Side-chain swaps in a nanobody modelled against an ABM domain-containing protein

Target, an ABM domain-containing protein from Methanomicrobiales (possibly a single domain of it): MPGIPDTPPRTRSPWPGRCSLEILVMPTIAPLAHIVTLTIRVRPAFIDRMRVIAHELLVSSRKEDGCIIYLTAESTETGGLFLITSVWRDQQAYETHRYSPYVRAFESQIAPEVLHGAASSKTWRNLG

Starting nanobody (VHH): EVQLVESGGGLVQAGGSLRLSCVASGINISDNLMAWYRQPPGNERDWVATILDDNTKYADSVKGRFTVSRDNAKNTLYLQMNSLEPEDTATYYCWDFYNNIWGQGTLVTVSS

This is the structural model for those sequences.
């Protein structure tokens, strides 16, 4: 009964090249990791659209080879306030992301919608 | 140190024109999303115009009258304001979106 040839090999996983030892060790973020936060407060009428485009931005960003962590969040306390926290392999990986067409499209959509200029991008030193 | 310094404001008659300048130091404006905001007396800052690469956007209240542009060699952002109306009276600020850096502002007063 040849059921086995139709199934993918058990050694194929969604993580190429993994050994089980990598799973058992919490990875240390590299000393050169580039850490960025972006906070943006948008006008109330734009909140629902912002949820959609922030999610699309997250999906696209996580596909980039240099992206270690990408999180988007919405404040539970301040209406229309969003946080994007990201960690990149190095500064060059972040610059590749920042100048990509999909990030530029995101920027162009939100800039007119930022409430009273309430947006901030900050970089952070990795403390390990 | 990142600085943005606006200039070119003043008193102008309705129907007149002014060009505002924003000289940047410590950043390269060609790489960043730059914007103009204005704060009318007694009101909050409101968006006026945005430039990123060659793409520009304008608030409905200024479309067709205002033009944002930049001179990358001088690291300077401009706002050309034509057909000025008294409702355009405000302090105008240039803004670097990602660094959250504002200039000191330049006052434009449009008299009837």
């Amino acid at each position: 009964m040849p059921g086995i040839p139709d199934t993918p090999p058990r050694t194929r996983s969604p993580w190429p090249g993994r050994c089980s030892l990598e799973i058992l060790v919490m990875p240390t973020i590299a000393p050169l990791a580039h850490i960025v936060t972006l906070t943006i407060r948008v006008r109330p009428a734009f909140i629902d659209r912002m949820r959609v485009i922030a999610h699309e931005l997250l999906v696209s960003s996580r596909k980039e080879d240099g992206c270690i962590i990408y999180l988007t969040a919405e404040s539970t306390e301040t209406g229309g306030l969003f946080l994007i926290t990201s960690v990149w392999r190095d500064q060059q990986a972040y610059e590749t992301h920042r100048y990509s067409p999909y990030v530029r499209a995101f920027e162009s959509q939100i800039a007119p919608e930022v409430l009273h200029g309430a947006a901030s991008s900050k970089t952070w030193r990795n403390l390990g | 140190e990142v600085q943005l310094v606006e200039s070119g404001g003043g008193l102008v008659q309705a129907g007149g024109s002014l060009r505002l300048s924003c000289v940047a130091s410590g950043i390269n404006i060609s790489d960043n999303l730059m914007a103009w905001y204005r704060q009318p007396p007694g009101n909050e800052r409101d968006w006026v115009a945005t430039i990123l690469d060659d793409n520009t956007k304008y608030a409905d209240s200024v479309k067709g009258r205002f033009t944002v542009s930049r001179d990358n060699a001088k690291n300077t952002l401009y706002l050309q304001m034509n057909s000025l109306e008294p409702e355009d009276t405000a302090t105008y600020y240039c803004w670097d979106f990602y660094n959250n850096i504002w200039g000191q502002g330049t006052l434009v007063t449009v008299s009837s």

The site on the target comprised a helical surface (including Tyr94, Arg98, Tyr99, Arg104 and Glu107 to Pro112), a loop (Val114 to Gly117) and strand segments (Leu38 to Ile40, Ala119 to Ser121). The binder's CDR1 and CDR2 faced the helical surface, its CDR3 reached from there to the strand at Ala119, and framework residues met the loop. Numbering was sequential along each chain and followed no antibody scheme.

All structures and outcomes came from computation, and none was measured by experiment. Each variant was made from and compared with the reference, the best design up to that point, which was initially the starting nanobody.

(1) Thr50 to Val, in CDR2, was annotated as affinity-reducing in the prediction. The threonine had only grazed target Ala111, and the variant could not be placed reliably. Valine is similar in size but has a methyl in place of the hydroxyl, so the polar group may have mattered, although the contacts showed no role for it.

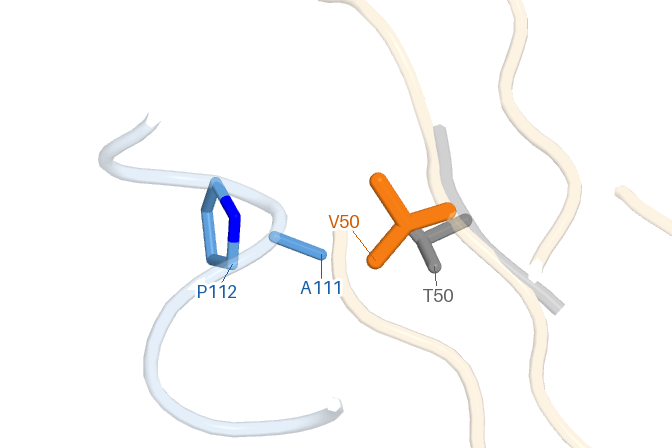
Binder Thr50 to Val near target Ala111 and Pro112, with the old side chain gray, the new one orange and target residues blue. Each close-up shows one of several predicted models, with close polar atoms joined by dashes; some don't hold up in repeat predictions, and the text doesn't count them.

(2) In comparison to the reference, the binder carrying Phe97 to Ile in CDR3 showed a predicted loss of affinity. The phenyl ring had rested against target Ile110, whereas the variant had no dependable binding geometry. The shorter, branched side chain may have failed to fill the same hydrophobic space.

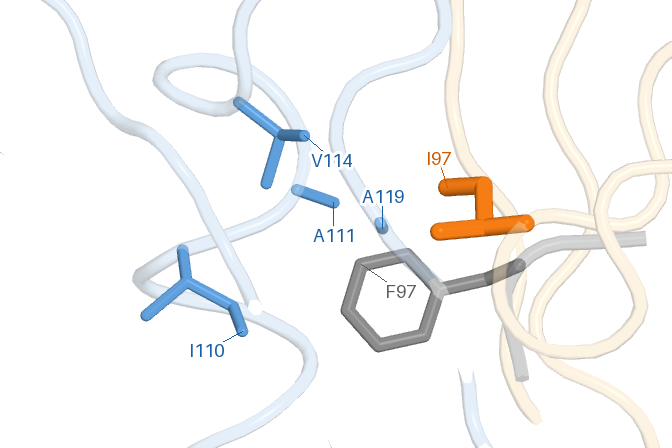
Binder Phe97 to Ile, with target Ile110, Ala111, Val114 and Ala119.

(3) Relative to the reference, Asp53 to Tyr in CDR2 made the nanobody a poorer predicted binder. The aspartate had formed a salt bridge with target Arg104, which a neutral tyrosine cannot supply. That was a plausible cause, but the variant's position on the target remained uncertain.

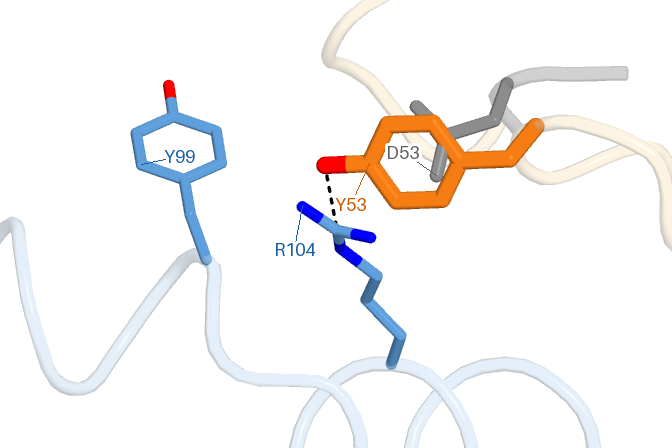
Binder Asp53 to Tyr, with target Tyr99 and Arg104.

(4) Asn100 to Ser, in CDR3, boosted predicted binding. The asparagine had lain against target Ala119 and Ser120. Serine kept the Ser120 contact and added a hydrogen bond to the backbone of target Ser121, suggesting that a short polar side chain suited this strand. Elsewhere, binder Thr50 settled against target Ala111 and binder Phe97 reached target Leu38, while binder Tyr37 lost its hydrogen bond to the target's Val114 backbone. This variant became the reference.

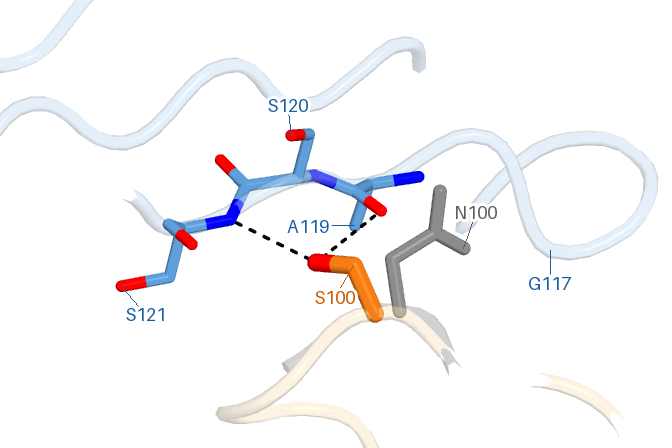
Binder Asn100 to Ser, with target Ala119, Ser120 and Ser121.

(5) Asp31 to Arg in CDR1 and Leu52 to Ile in CDR2 were together predicted to be affinity-enhancing. Arginine preserved the aspartate's contact with target Tyr99 and added a backbone hydrogen bond to target Arg104, despite bringing like charges close together. Isoleucine kept the leucine's contacts with target Arg104 and Glu107 and also touched Ser108. The gain could not be apportioned between the swaps, and both entered the reference.

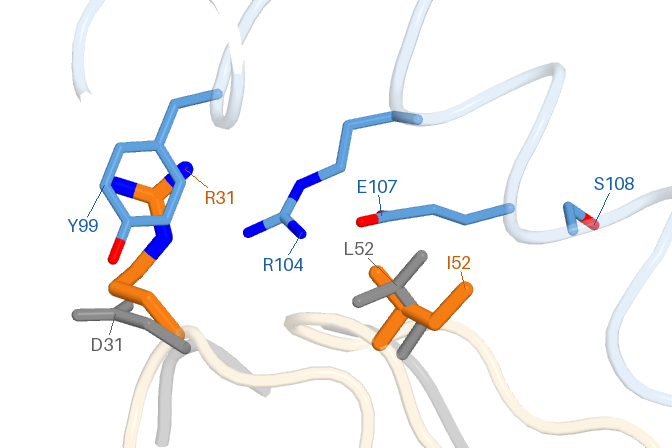
Binder Asp31 to Arg and Leu52 to Ile, with target Tyr99, Arg104, Glu107 and Ser108.

(6) The binder carrying Arg31 to Tyr in CDR1 and Tyr98 to Phe in CDR3 showed a large loss of predicted affinity. In the reference, binder Arg31 had engaged target Tyr99 and Arg104, while binder Tyr98 had touched target Tyr94 and Arg98 and hydrogen-bonded to the latter. The swaps removed a charge and a hydroxyl at once, and no trustworthy model of the complex emerged to separate their effects.

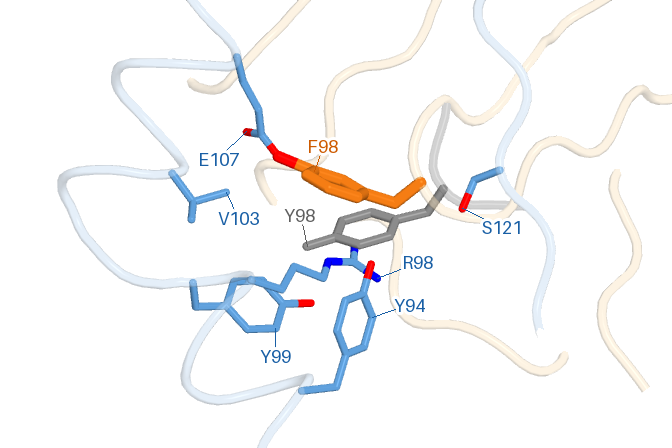
Binder Tyr98 to Phe, with target Tyr94, Arg98 and Glu107.

(7) Arg31 to Asp with Ser100 to Asn made the nanobody a much poorer predicted binder than the reference. Both swaps restored starting residues, replacing those that had hydrogen-bonded to target Arg104 and Ser121, and the variant could not be positioned with confidence. Ile52, the only remaining change from the start, was apparently insufficient by itself.

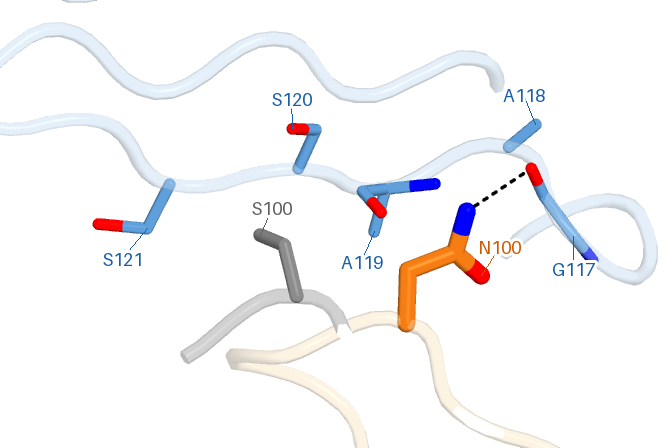
Binder Ser100 to Asn, with target Ala119, Ser120 and Ser121.

(8) Arg31 to Leu with Ile52 to Leu sharply reduced predicted binding. Leu31 retained the contact with target Tyr99 and the backbone hydrogen bond to target Arg104, without the like-charge pairing. Leu52 touched target Arg104 but no longer Glu107 or Ser108. Binder Thr50 also left target Ala111, and binder Lys57 lost its hydrogen bond to target Ser108. CDR2 thus appeared less well seated, although either swap could have been responsible.

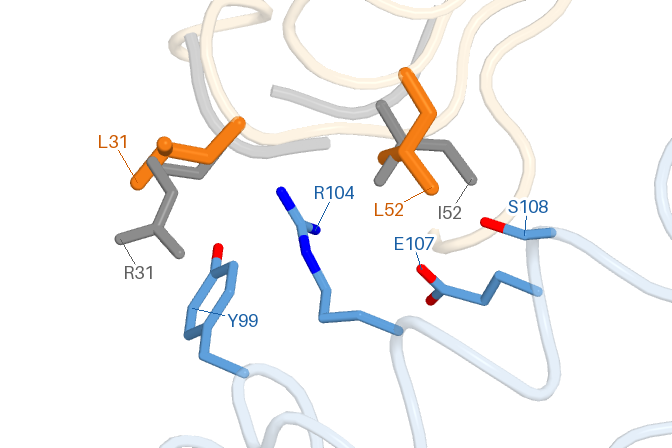
Binder Arg31 to Leu and Ile52 to Leu, with target Tyr99, Arg104, Glu107 and Ser108.

(9) Asp53 to Tyr, now on the current reference, was predicted to be strongly affinity-reducing. As in variant 3, it removed the carboxylate that paired with target Arg104 and left no reliable binding geometry. A loss in both backgrounds supported the inference that the salt bridge helped anchor CDR2.

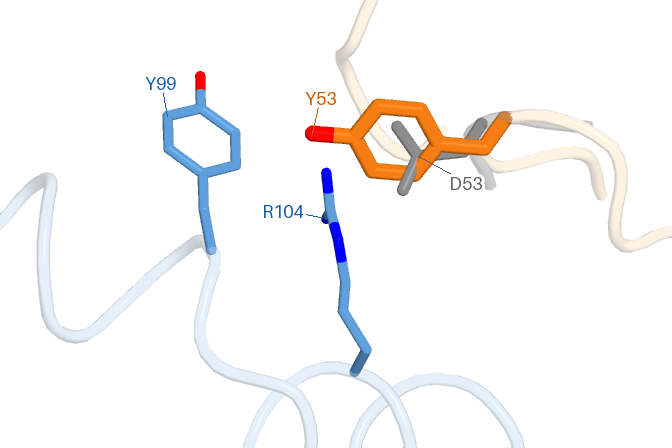
Binder Asp53 to Tyr, laid onto the earlier design's pose, with target Tyr99 and Arg104.

(10) In comparison to the reference, the binder carrying Thr50 to Phe showed a large loss of computed affinity. The ring kept the threonine's contact with target Ala111 and reached target Leu115, as did binder Tyr37, which also hydrogen-bonded to its backbone, and binder Trp47. However, binder Leu33, Tyr37 and Glu44 lost contact with target Glu107, Gly117 and His116, respectively. The added bulk seemed to rearrange the interface at a cost that the new contacts did not repay.

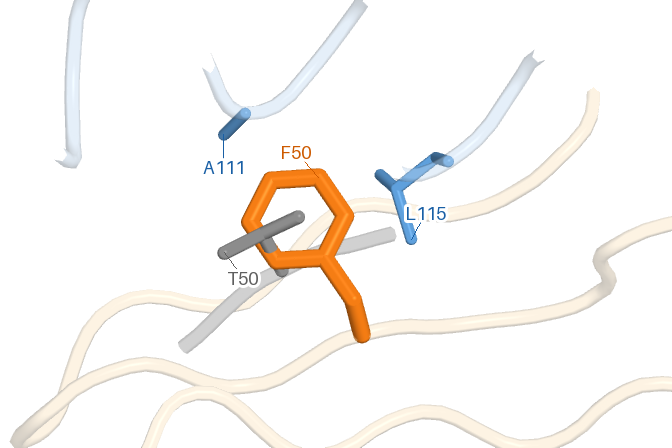
Binder Thr50 to Phe, with target Ala111 and Leu115.

(11) Tyr98 to Phe alone made the nanobody a poorer predicted binder. The ring stayed against target Arg98 but lost the hydrogen bond to it, and exchanged target Tyr94 for Glu107. New hydrogen bonds from the binder's Phe98 backbone to target Ser121 and from binder Ser100 to the target's Ala119 backbone did not compensate. The hydroxyl probably suited this polar surface. The loss was milder than in variant 6, suggesting that Arg31 to Tyr had contributed there.

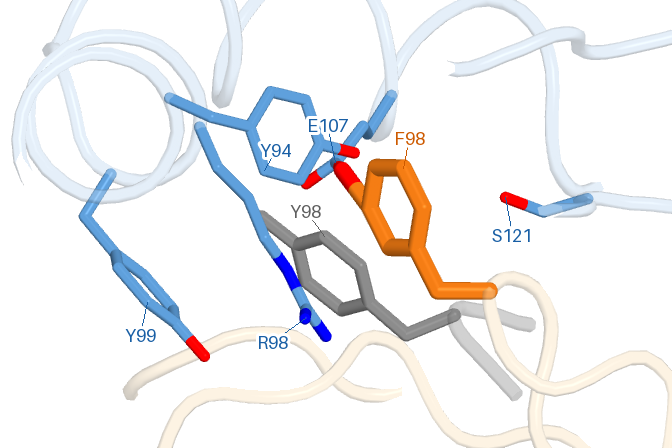
Binder Tyr98 to Phe, with target Tyr94, Arg98, Glu107 and Ser121.

(12) In this binder, Ile52 to Phe greatly reduced predicted binding. Isoleucine had touched target Arg104, Glu107 and Ser108, whereas phenylalanine met only Arg104, as leucine had in variant 8. Shape therefore seemed to matter more than hydrophobic bulk, with the compact, β-branched side chain fitting the helix best.

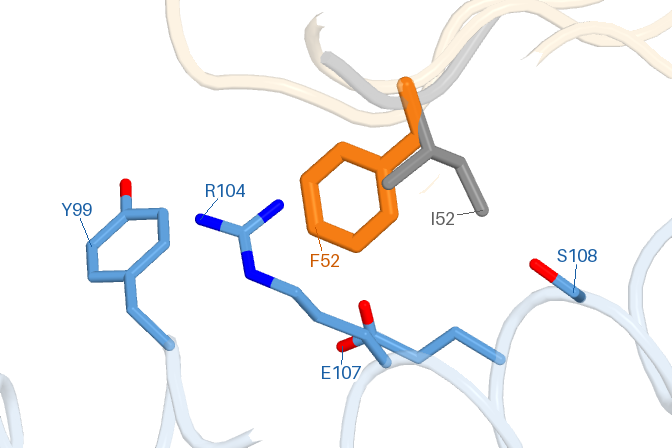
Binder Ile52 to Phe, with target Arg104, Glu107 and Ser108.

(13) Trp95 to Pro with Phe97 to Tyr, both in CDR3, was annotated as affinity-reducing in the prediction. The tryptophan had touched target Ala119, but proline made no lasting contact. Tyr97 kept target Ile110, exchanged Leu38 for Ala111 and Val114, and formed a main-chain hydrogen bond with Ala119. Contacts shifted elsewhere too, and the backbone of binder Arg45 lost its hydrogen bond to target His116. Proline may have distorted the base of the loop, but neither swap was tested alone.

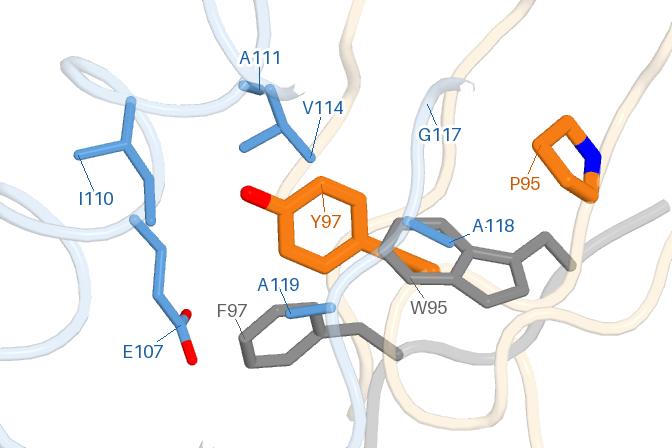
Binder Trp95 to Pro and Phe97 to Tyr, with target Ile110, Ala111, Val114 and Ala119.

(14) The binder carrying Phe97 to Ile, retested on the current reference, showed a large predicted loss of affinity. Phenylalanine had spanned target Leu38, Ile110 and Ala119, while isoleucine touched only Ala119. Binder Ile52 also slipped from target Ser108. Together with variant 2, this suggested that the ring's reach was needed to bridge the target's helix and strands.

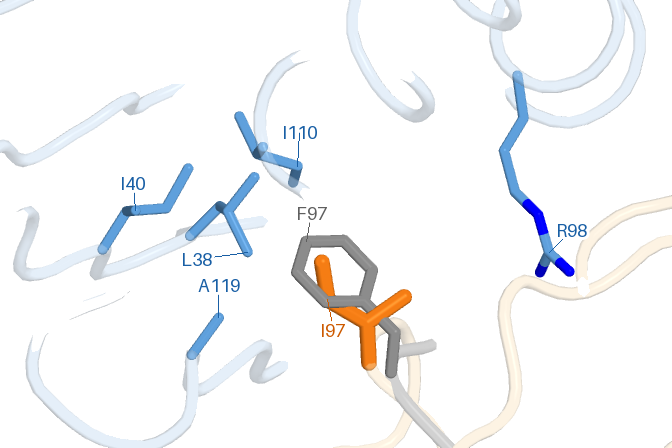
Binder Phe97 to Ile, with target Leu38, Ile110 and Ala119.

(15) Relative to the reference, Arg31 to Asn made the nanobody a far poorer predicted binder. Asparagine kept the contact with target Tyr99 and the backbone hydrogen bond to target Arg104, and it removed the like-charge pairing, so the contacts did not explain the loss. The single swap nevertheless indicated that arginine itself mattered here.

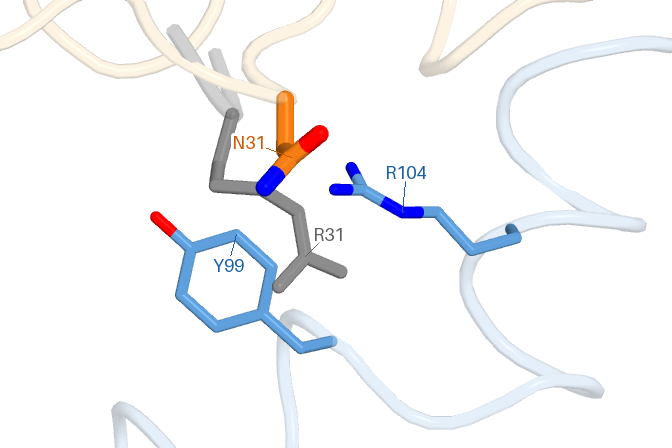
Binder Arg31 to Asn, with target Tyr99 and Arg104.

(16) Asn32 to Glu, in CDR1, boosted modelled binding. In the reference, the asparagine had only brushed target Tyr99. Glutamate hydrogen-bonded to that tyrosine and formed a salt bridge with target Arg98, probably helped by both its extra length and its negative charge. This variant became the reference.

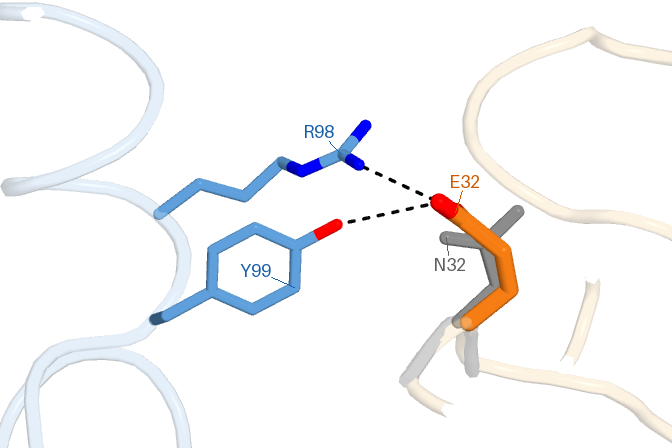
Binder Asn32 to Glu, with target Arg98 and Tyr99.

(17) Leu33 to Trp, in CDR1, was predicted to be strongly affinity-enhancing. Leucine had touched only target Glu107, whereas the indole also covered Ile110, Ala111 and Val114, apparently filling a hydrophobic patch that leucine had left open. Binder Phe97 gained contact with target Ser120, while binder Lys57 lost a hydrogen bond to target Ser108. The swap was carried into the reference.

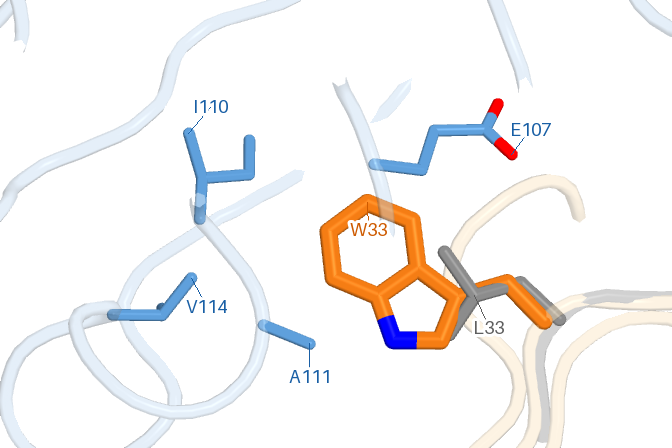
Binder Leu33 to Trp, with target Glu107, Ile110, Ala111 and Val114.

(18) In comparison to the reference, the binder carrying Thr50 to Leu showed a large loss of predicted affinity. Leucine left target Ala111 for Leu115, which binder Trp47 also met. Binder Tyr37 lost target His116 and Gly117, and binder Glu44 lost His116. As with phenylalanine, a larger side chain seemed to disturb the framework's hold on the target loop, although size could not account for the earlier valine result.

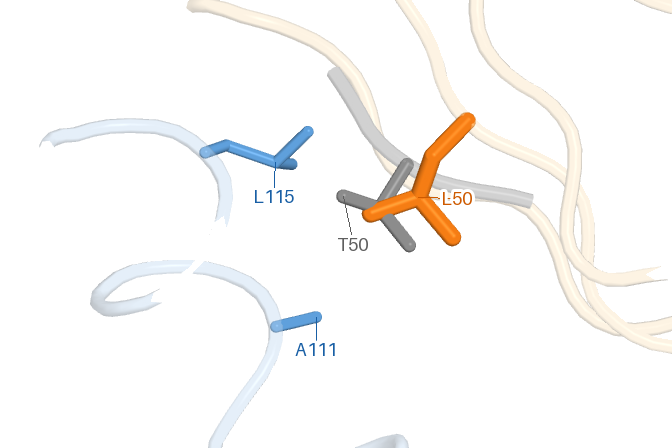
Binder Thr50 to Leu, with target Ala111 and Leu115.

The best design overall was variant 17, which carried Arg31, Glu32, Trp33, Ile52 and Ser100. Its interface was modelled with confidence, and it was predicted to bind far better than the starting nanobody.

Final sequence: EVQLVESGGGLVQAGGSLRLSCVASGINISREWMAWYRQPPGNERDWVATIIDDNTKYADSVKGRFTVSRDNAKNTLYLQMNSLEPEDTATYYCWDFYNSIWGQGTLVTVSS

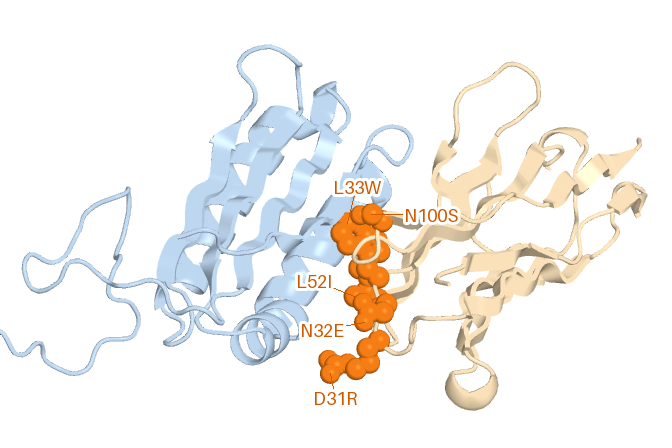
The whole final complex, with the target pale blue, the binder pale orange and the side chains that differ from the start as orange spheres.

For this target, the predictions favored large aromatic side chains over the hydrophobic part of the site: binder Trp33 across target Ile110, Ala111 and Val114, and binder Phe97 reaching target Leu38 and the Ala119 strand. They favored acidic partners for the target's arginines, with binder Glu32 facing Arg98 and binder Asp53 facing Arg104. They also favored binder Tyr98 with its hydroxyl, which in the final model bonded to target Glu107, and binder Arg31 beside target Tyr99, for reasons that remained unclear. Compact side chains were preferred elsewhere, with binder Thr50 at target Ala111, binder Ile52 against the helix and binder Ser100 at the target's Ser121 backbone.

On the binder, the predictions argued against hydrophobic replacements at position 50, particularly bulky ones that disturbed framework contacts with target His116 and Gly117. They also disfavored giving up Arg31, phenylalanine at 52 or 98, tyrosine at 53, isoleucine at 97, and proline at 95 combined with tyrosine at 97.